The target is an acyl-CoA thioester hydrolase from Marinilabiliaceae, and the sequence shown may be only one domain of it.

Target: MRFSDVDGFGHINNGVYNDYYDLGRMYYMRDVLGWLPGDPARDDQLVVVHTETDFFRQIFLGQSIYVLTSVVDLGNRSLKMHQWLIEEGTDQPLSVCKSVMSCFRRSTGTSFPLPDEWRKAINNFETPR

Starting nanobody, numbered sequentially rather than by an antibody scheme: QVQLVESGGGLVQAGGSLRLSCAASGFTIIRALVAWYRQAPGKEREWVAAISPLAGDTRYADSVKGRFTISRDNAKNTVYLQMNSLKPEDTAVYYCNVIRIGRDYELERYWGQGTQVTVSA

A model of the two together, with the target as the first chain:
Amino acid sequence: MRFSDVDGFGHINNGVYNDYYDLGRMYYMRDVLGWLPGDPARDDQLVVVHTETDFFRQIFLGQSIYVLTSVVDLGNRSLKMHQWLIEEGTDQPLSVCKSVMSCFRRSTGTSFPLPDEWRKAINNFETPR
Amino acid sequence: QVQLVESGGGLVQAGGSLRLSCAASGFTIIRALVAWYRQAPGKEREWVAAISPLAGDTRYADSVKGRFTISRDNAKNTVYLQMNSLKPEDTAVYYCNVIRIGRDYELERYWGQGTQVTVSA
């Protein structure tokens, strides 16, 4: 946790919340889709194009945070995620984030349809067994 | 219907070991934050250990670090708490707690009924 992550009252600024949400999305893409973020050879990208974040409780320096991530909707060229930040130990909700990710080609700057491979992986993961 | 069934509690001598199980049905355990809590008579419920969804990162209360291990078996849809080098102070009812994103994408919380662990001197 960086010093700039704390305001004058020992609270974490909103930018740090976004860092947690970014990690949650990265883990989802890696573990569900087999997609490794930051691979410069990979032209097919899944990028955040919209977020809405609600903050319920302030975070203090030294707290541990879990992020929960779920895909809630699959579009033709996009998907929507809901994510929650949870305080370790108390399991109290700290924040919720709703986001939209779009399929985007690095080389052309244009969208592409959500690959069937990704769609199947997400559906399998999100469906109750 | 979401269910959590704890098992594996019992009476054990100090220095012994027990393995608690939390078997889940009605949802896939890898999607959830799973934690163990415990409550001794006359005390407040305290957090013991947790395992994160997907990646499976583990965290422990200072009082149990090095003695307890939380793990997840996705094929059996079960989370375990391996408790080694048990002390009388570990005597408590142990509860499994699950936090997940539910069908309406609201946060859902579930508790098991608990399993008694008694550590004799």

Every structure here is a computed model, and whether a replacement helps, hurts or leaves binding alone was also judged by computation, not measured.

## Trial 1: R100→N + I101→Y

Both replacements sit side by side in CDR3. In the starting design, the nanobody's I101 packs against L68, T69, S70 and W84 on the target's strands, while R100 makes only marginal contact with L68. The double mutant is less likely to bind, by the model, so the starting design remains the incumbent. Neither new side chain gets a placement that can be trusted, so no new contacts can be read. Tyrosine is bulkier and more polar than isoleucine, which may suit this patch less well, but the two changes came together and the blame can't be divided.

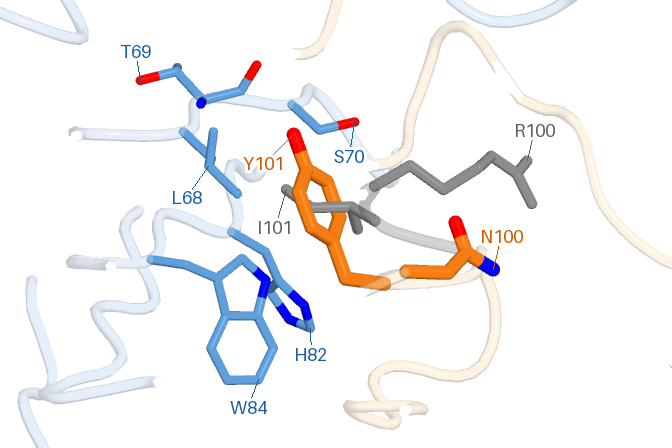
R100→N + I101→Y in close-up, with the old side chains gray, the new ones orange and target residues L68, T69, S70, H82 and W84 blue. Here and below, any dashes link polar atoms that lie close in one sampled model; the text counts only contacts that most of the models share.

## Trial 2: L107→R

L107, also in CDR3, packs against W84, I86 and P93 of the target. Putting arginine there is expected to reduce affinity, and the incumbent stays. The model doesn't settle on a reliable position for the new side chain. A plausible reason is that a charged group is a poor substitute for leucine against such a largely greasy surface.

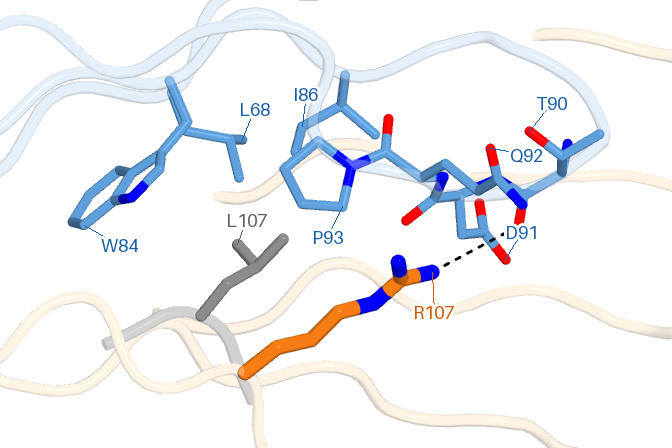
L107→R in close-up, with target residues L68, W84, I86, T90, D91, Q92 and P93.

## Trial 3: I99→W

I99 is another CDR3 residue, and it touches I86 and D91 on the target. With tryptophan in its place, the modelled interface deteriorates and the incumbent is kept. The new ring system has no dependable pose, so its contacts are unknown. Size is the likely problem: tryptophan is much larger than isoleucine and may not fit in the same space.

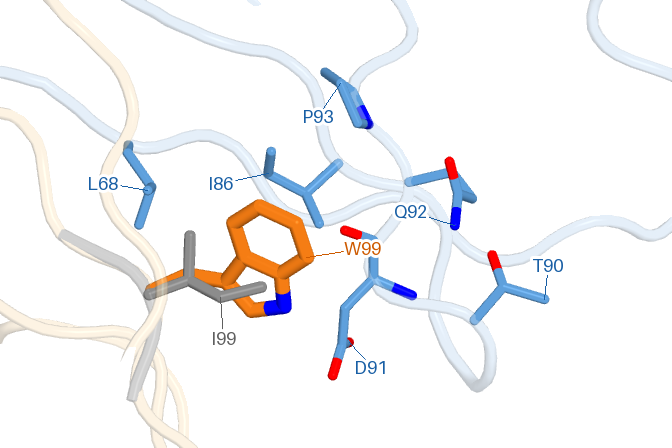
I99→W in close-up, the mutant laid onto the earlier design's pose, with target residues L68, I86, T90, D91, Q92 and P93.

## Trial 4: P53→T

P53 lies in CDR2 and packs on the target's L68. Replacing it with threonine is predicted to stabilize the complex, and this mutant becomes the incumbent. The contacts don't really explain why. T53 only grazes L68, and elsewhere the nanobody's L33 loses I86, S52 loses Y66, and R59 loses its hydrogen bond to S64. The one listed gain is a hydrogen bond from T28 to the backbone of the target's R129.

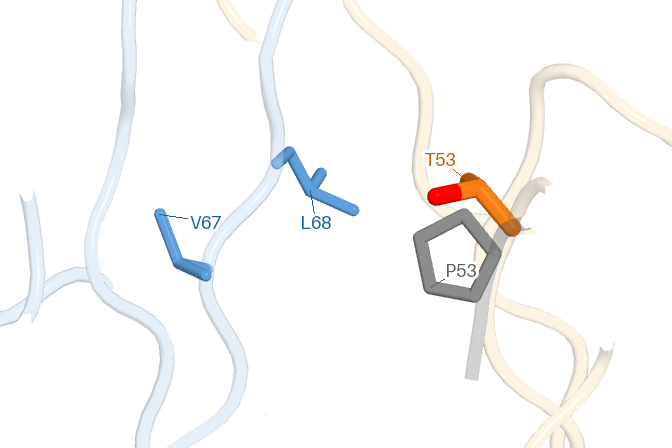
P53→T in close-up, with target residues V67 and L68.

## Trial 5: L33→F

L33 is in CDR1 and, in the new incumbent, packs on the target's Y66. The phenylalanine mutant is less likely to bind, according to the model, so the incumbent holds. No confident placement emerges for F33. Both side chains are hydrophobic, so the broader aromatic ring may simply be a worse fit here.

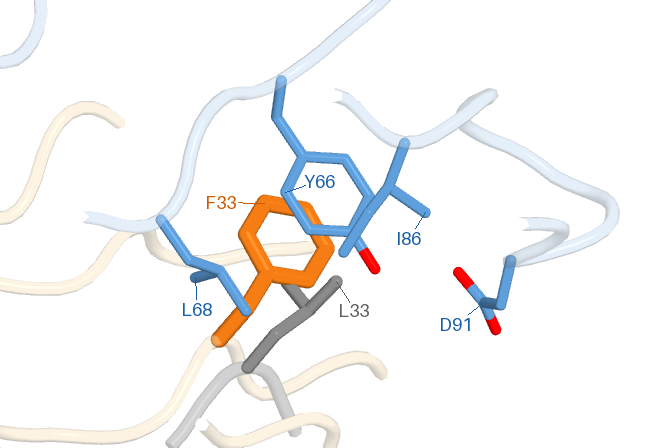
L33→F in close-up, with target residues Y66, L68, I86 and D91.

## Trial 6: I101→T

This mutant returns to I101, which still packs on L68, T69, S70 and W84 of the target. Threonine at this position is predicted to destabilize the complex, and the incumbent is unchanged. The pose of T101 is too uncertain to interpret. Threonine is smaller and more polar than isoleucine, so it probably offers less greasy surface to L68 and W84.

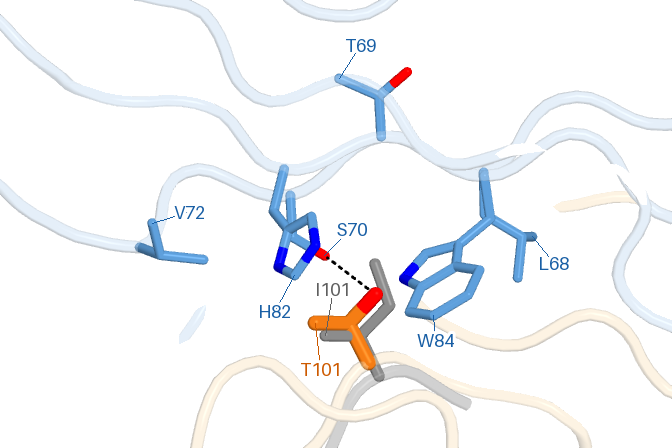
I101→T in close-up, with target residues L68, T69, S70, V72, H82 and W84.

## Trial 7: I99→E

In the incumbent, I99 contacts the target's D91. Swapping in glutamate is expected to reduce affinity sharply, so the incumbent stays. The model can't place E99 with confidence, but the charges offer a simple explanation: a negative side chain has been introduced where the neighbor on the target is also negative, and the two probably repel.

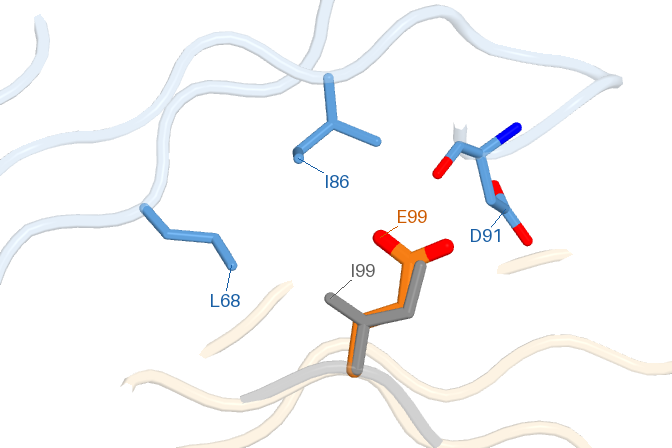
I99→E in close-up, the mutant laid onto the earlier design's pose, with target residues L68, I86 and D91.

## Trial 8: L54→E

L54, in CDR2, packs on D31, V32 and F125 of the target. With glutamate here the modelled interface deteriorates badly, and the incumbent is retained. Once more there is no trustworthy pose for the new residue. Repulsion from D31 is a reasonable inference, since both groups carry a negative charge.

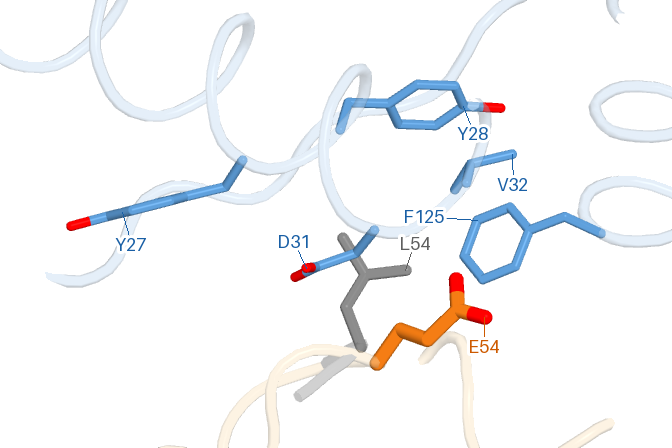
L54→E in close-up, the mutant laid onto the earlier design's pose, with target residues Y27, Y28, D31, V32 and F125.

## Trial 9: L33→Q + A50→V

Two replacements come together here, one in CDR1 and one in CDR2. L33 packs on the target's Y66, and A50 comes just close enough to brush the same residue. The double mutant is much less likely to bind, by the model, and the incumbent survives. Neither Q33 nor V50 is placed reliably. Glutamine brings polarity without charge, and valine adds bulk; either could be at fault, and nothing here separates them.

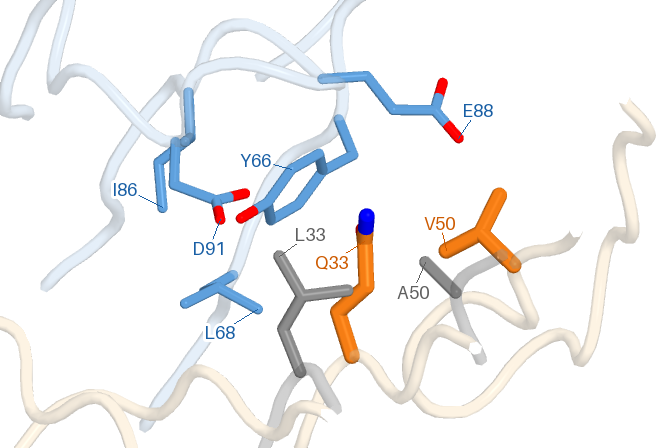
L33→Q + A50→V in close-up, with target residues Y66, L68, I86, E88 and D91.

## Trial 10: R109→F

R109, near the end of CDR3, makes a hydrogen bond to the backbone of the target's D91. Replacing it with phenylalanine leaves predicted affinity about where it was, so the incumbent isn't displaced. F109 gives up that hydrogen bond but packs on P93. One polar contact has perhaps been traded for a hydrophobic one of similar value.

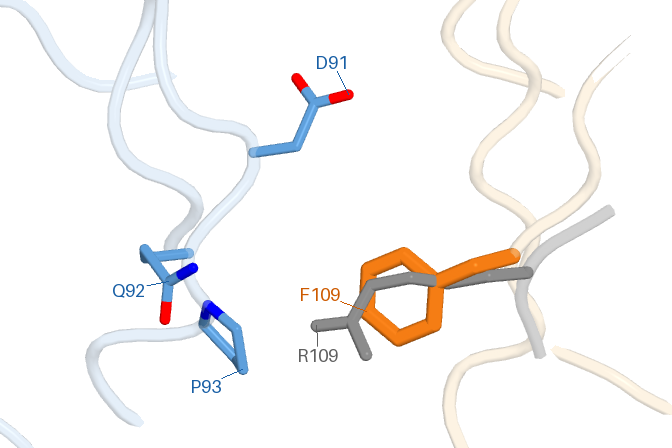
R109→F in close-up, with target residues D91, Q92 and P93.

## Trial 11: R59→W + Y105→T

R59, by CDR2, packs on Y66 and E88 of the target. Y105, in CDR3, packs on V72 and H82 and hydrogen-bonds to the backbone of V72. Replacing both is predicted to destabilize the complex severely, and the incumbent remains. Neither new side chain has a confident pose. The pair removes a positive charge near E88 and an aromatic ring beside V72 and H82, but which loss matters more can't be told.

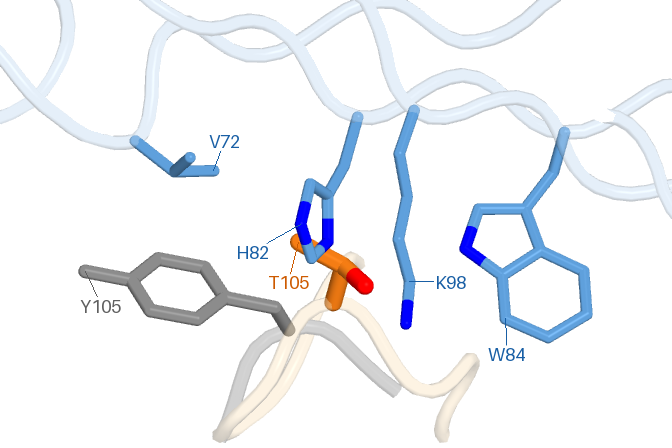
Y105→T in close-up, the mutant laid onto the earlier design's pose, with target residues V72, H82, W84 and K98.

## Trial 12: T53→L

The incumbent's T53 in CDR2 makes only slight contact with the target's L68. Leucine in its place is expected to reduce affinity, so threonine stays. L53 has no reliable placement. A greasy side chain near L68 might have looked promising, and the contacts don't show why it does worse.

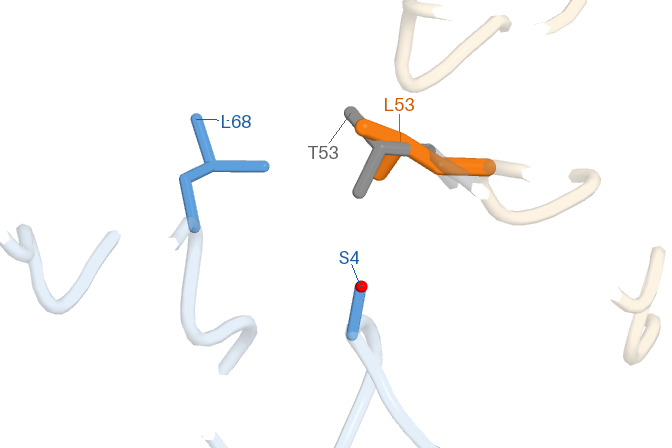
T53→L in close-up, with target residues S4 and L68.

## Trial 13: L33→K

Position 33 in CDR1 comes up again, with leucine still packing on the target's Y66. The lysine mutant is expected to enhance affinity by a large margin and becomes the incumbent. K33 keeps the packing on Y66 and adds salt bridges with E88 and D91, so matching a positive charge to two negative ones is the likely reason. Nearby, the nanobody's W47 gains a hydrogen bond to E88 and R59 one to the backbone of I65, while R59 loses its packing on Y66 and L107 its contact with P93.

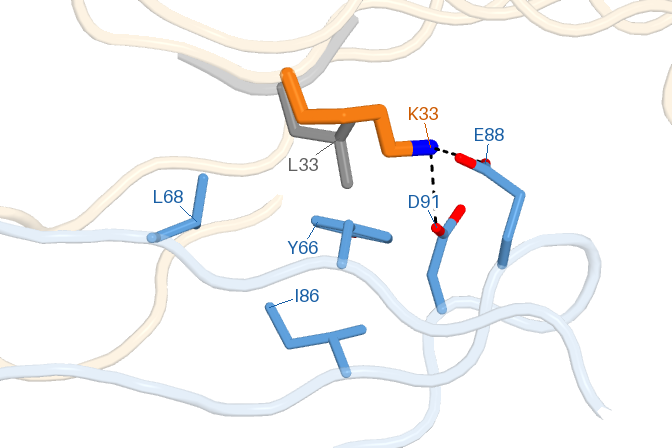
L33→K in close-up, with target residues Y66, L68, I86, E88 and D91.

## Trial 14: R109→Q

R109 still hydrogen-bonds to the backbone of D91 and packs on that target residue. Its replacement by glutamine is predicted to be close to neutral, and the incumbent stays. Q109 barely reaches D91, although the nanobody's L107 regains its packing on P93. That recovered contact may offset what is lost.

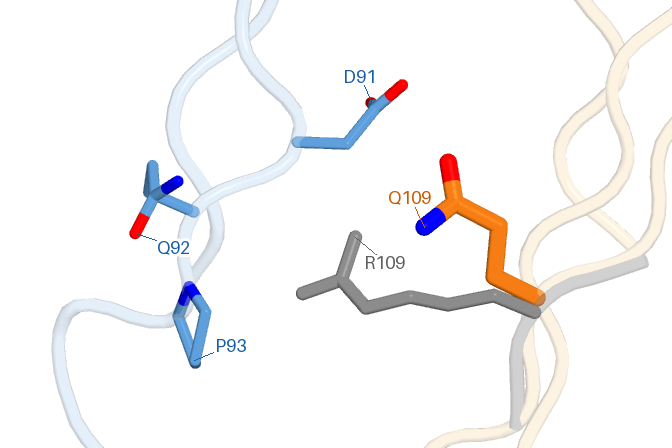
R109→Q in close-up, with target residues D91, Q92 and P93.

## Trial 15: L54→N + I99→V

This mutant changes CDR2 and CDR3 at once. L54 packs on Y28, D31 and F125 of the target, and I99 packs on D91. Together the replacements improve the modelled interface, and the double mutant becomes the incumbent. N54 now packs on Y27, and V99 keeps its contact with D91. Yet Y37 loses its hydrogen bond to D91 and R59 its salt bridge with E88, so the contacts don't account for the gain, and it can't be assigned to either replacement.

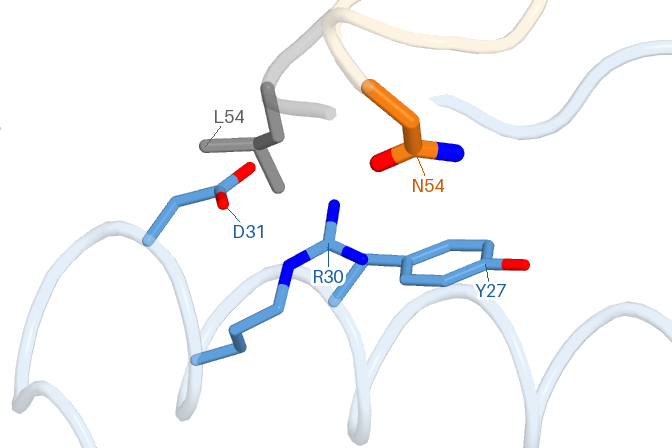
L54→N in close-up, the old binder laid onto the new pose, with target residues Y27, R30 and D31.

## The overall best

The best design is the trial 15 mutant, which carries L33→K, P53→T, L54→N and I99→V. The model ranks it far ahead of the starting nanobody.

Final design: QVQLVESGGGLVQAGGSLRLSCAASGFTIIRAKVAWYRQAPGKEREWVAAISTNAGDTRYADSVKGRFTISRDNAKNTVYLQMNSLKPEDTAVYYCNVVRIGRDYELERYWGQGTQVTVSA

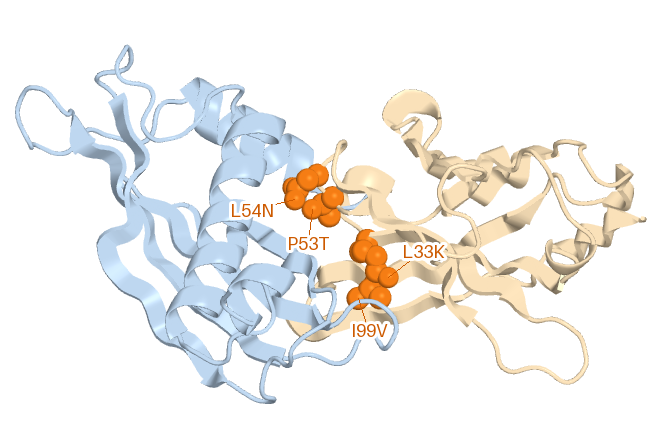
The whole final complex, target pale blue and binder pale orange, with the side chains that differ from the start as orange spheres.

## What this target wants from a binder

The clearest lesson is at position 33. The predictions favor a positive side chain that can reach the target's E88 and D91 while still packing on Y66. Leucine is weaker there, phenylalanine weaker still, and glutamine fails in company with A50→V.

In CDR3, positions 101 and 107 carry the hydrophobic contact with the target's strands, mainly around L68, W84 and I86. Isoleucine and leucine are favored. Threonine at 101 and arginine at 107 both do worse, as does tyrosine at 101, though that was tested only alongside R100→N.

Position 99, beside D91, favors a modest aliphatic side chain. Tryptophan is disfavored and glutamate strongly so, while valine is acceptable at least together with N54. Position 54 likewise accepts asparagine in that pairing but not glutamate. Negative charge near D31 or D91 is therefore something to avoid.

At position 53, threonine is preferred to both proline and leucine, for reasons the contacts don't reveal. Position 109 is tolerant: arginine, glutamine and phenylalanine come out about equal. R59 and Y105 are best left alone, with the caveat that they were only replaced together. R31, which pairs with the target's E126 in the final model, was never tested, so its importance remains a guess.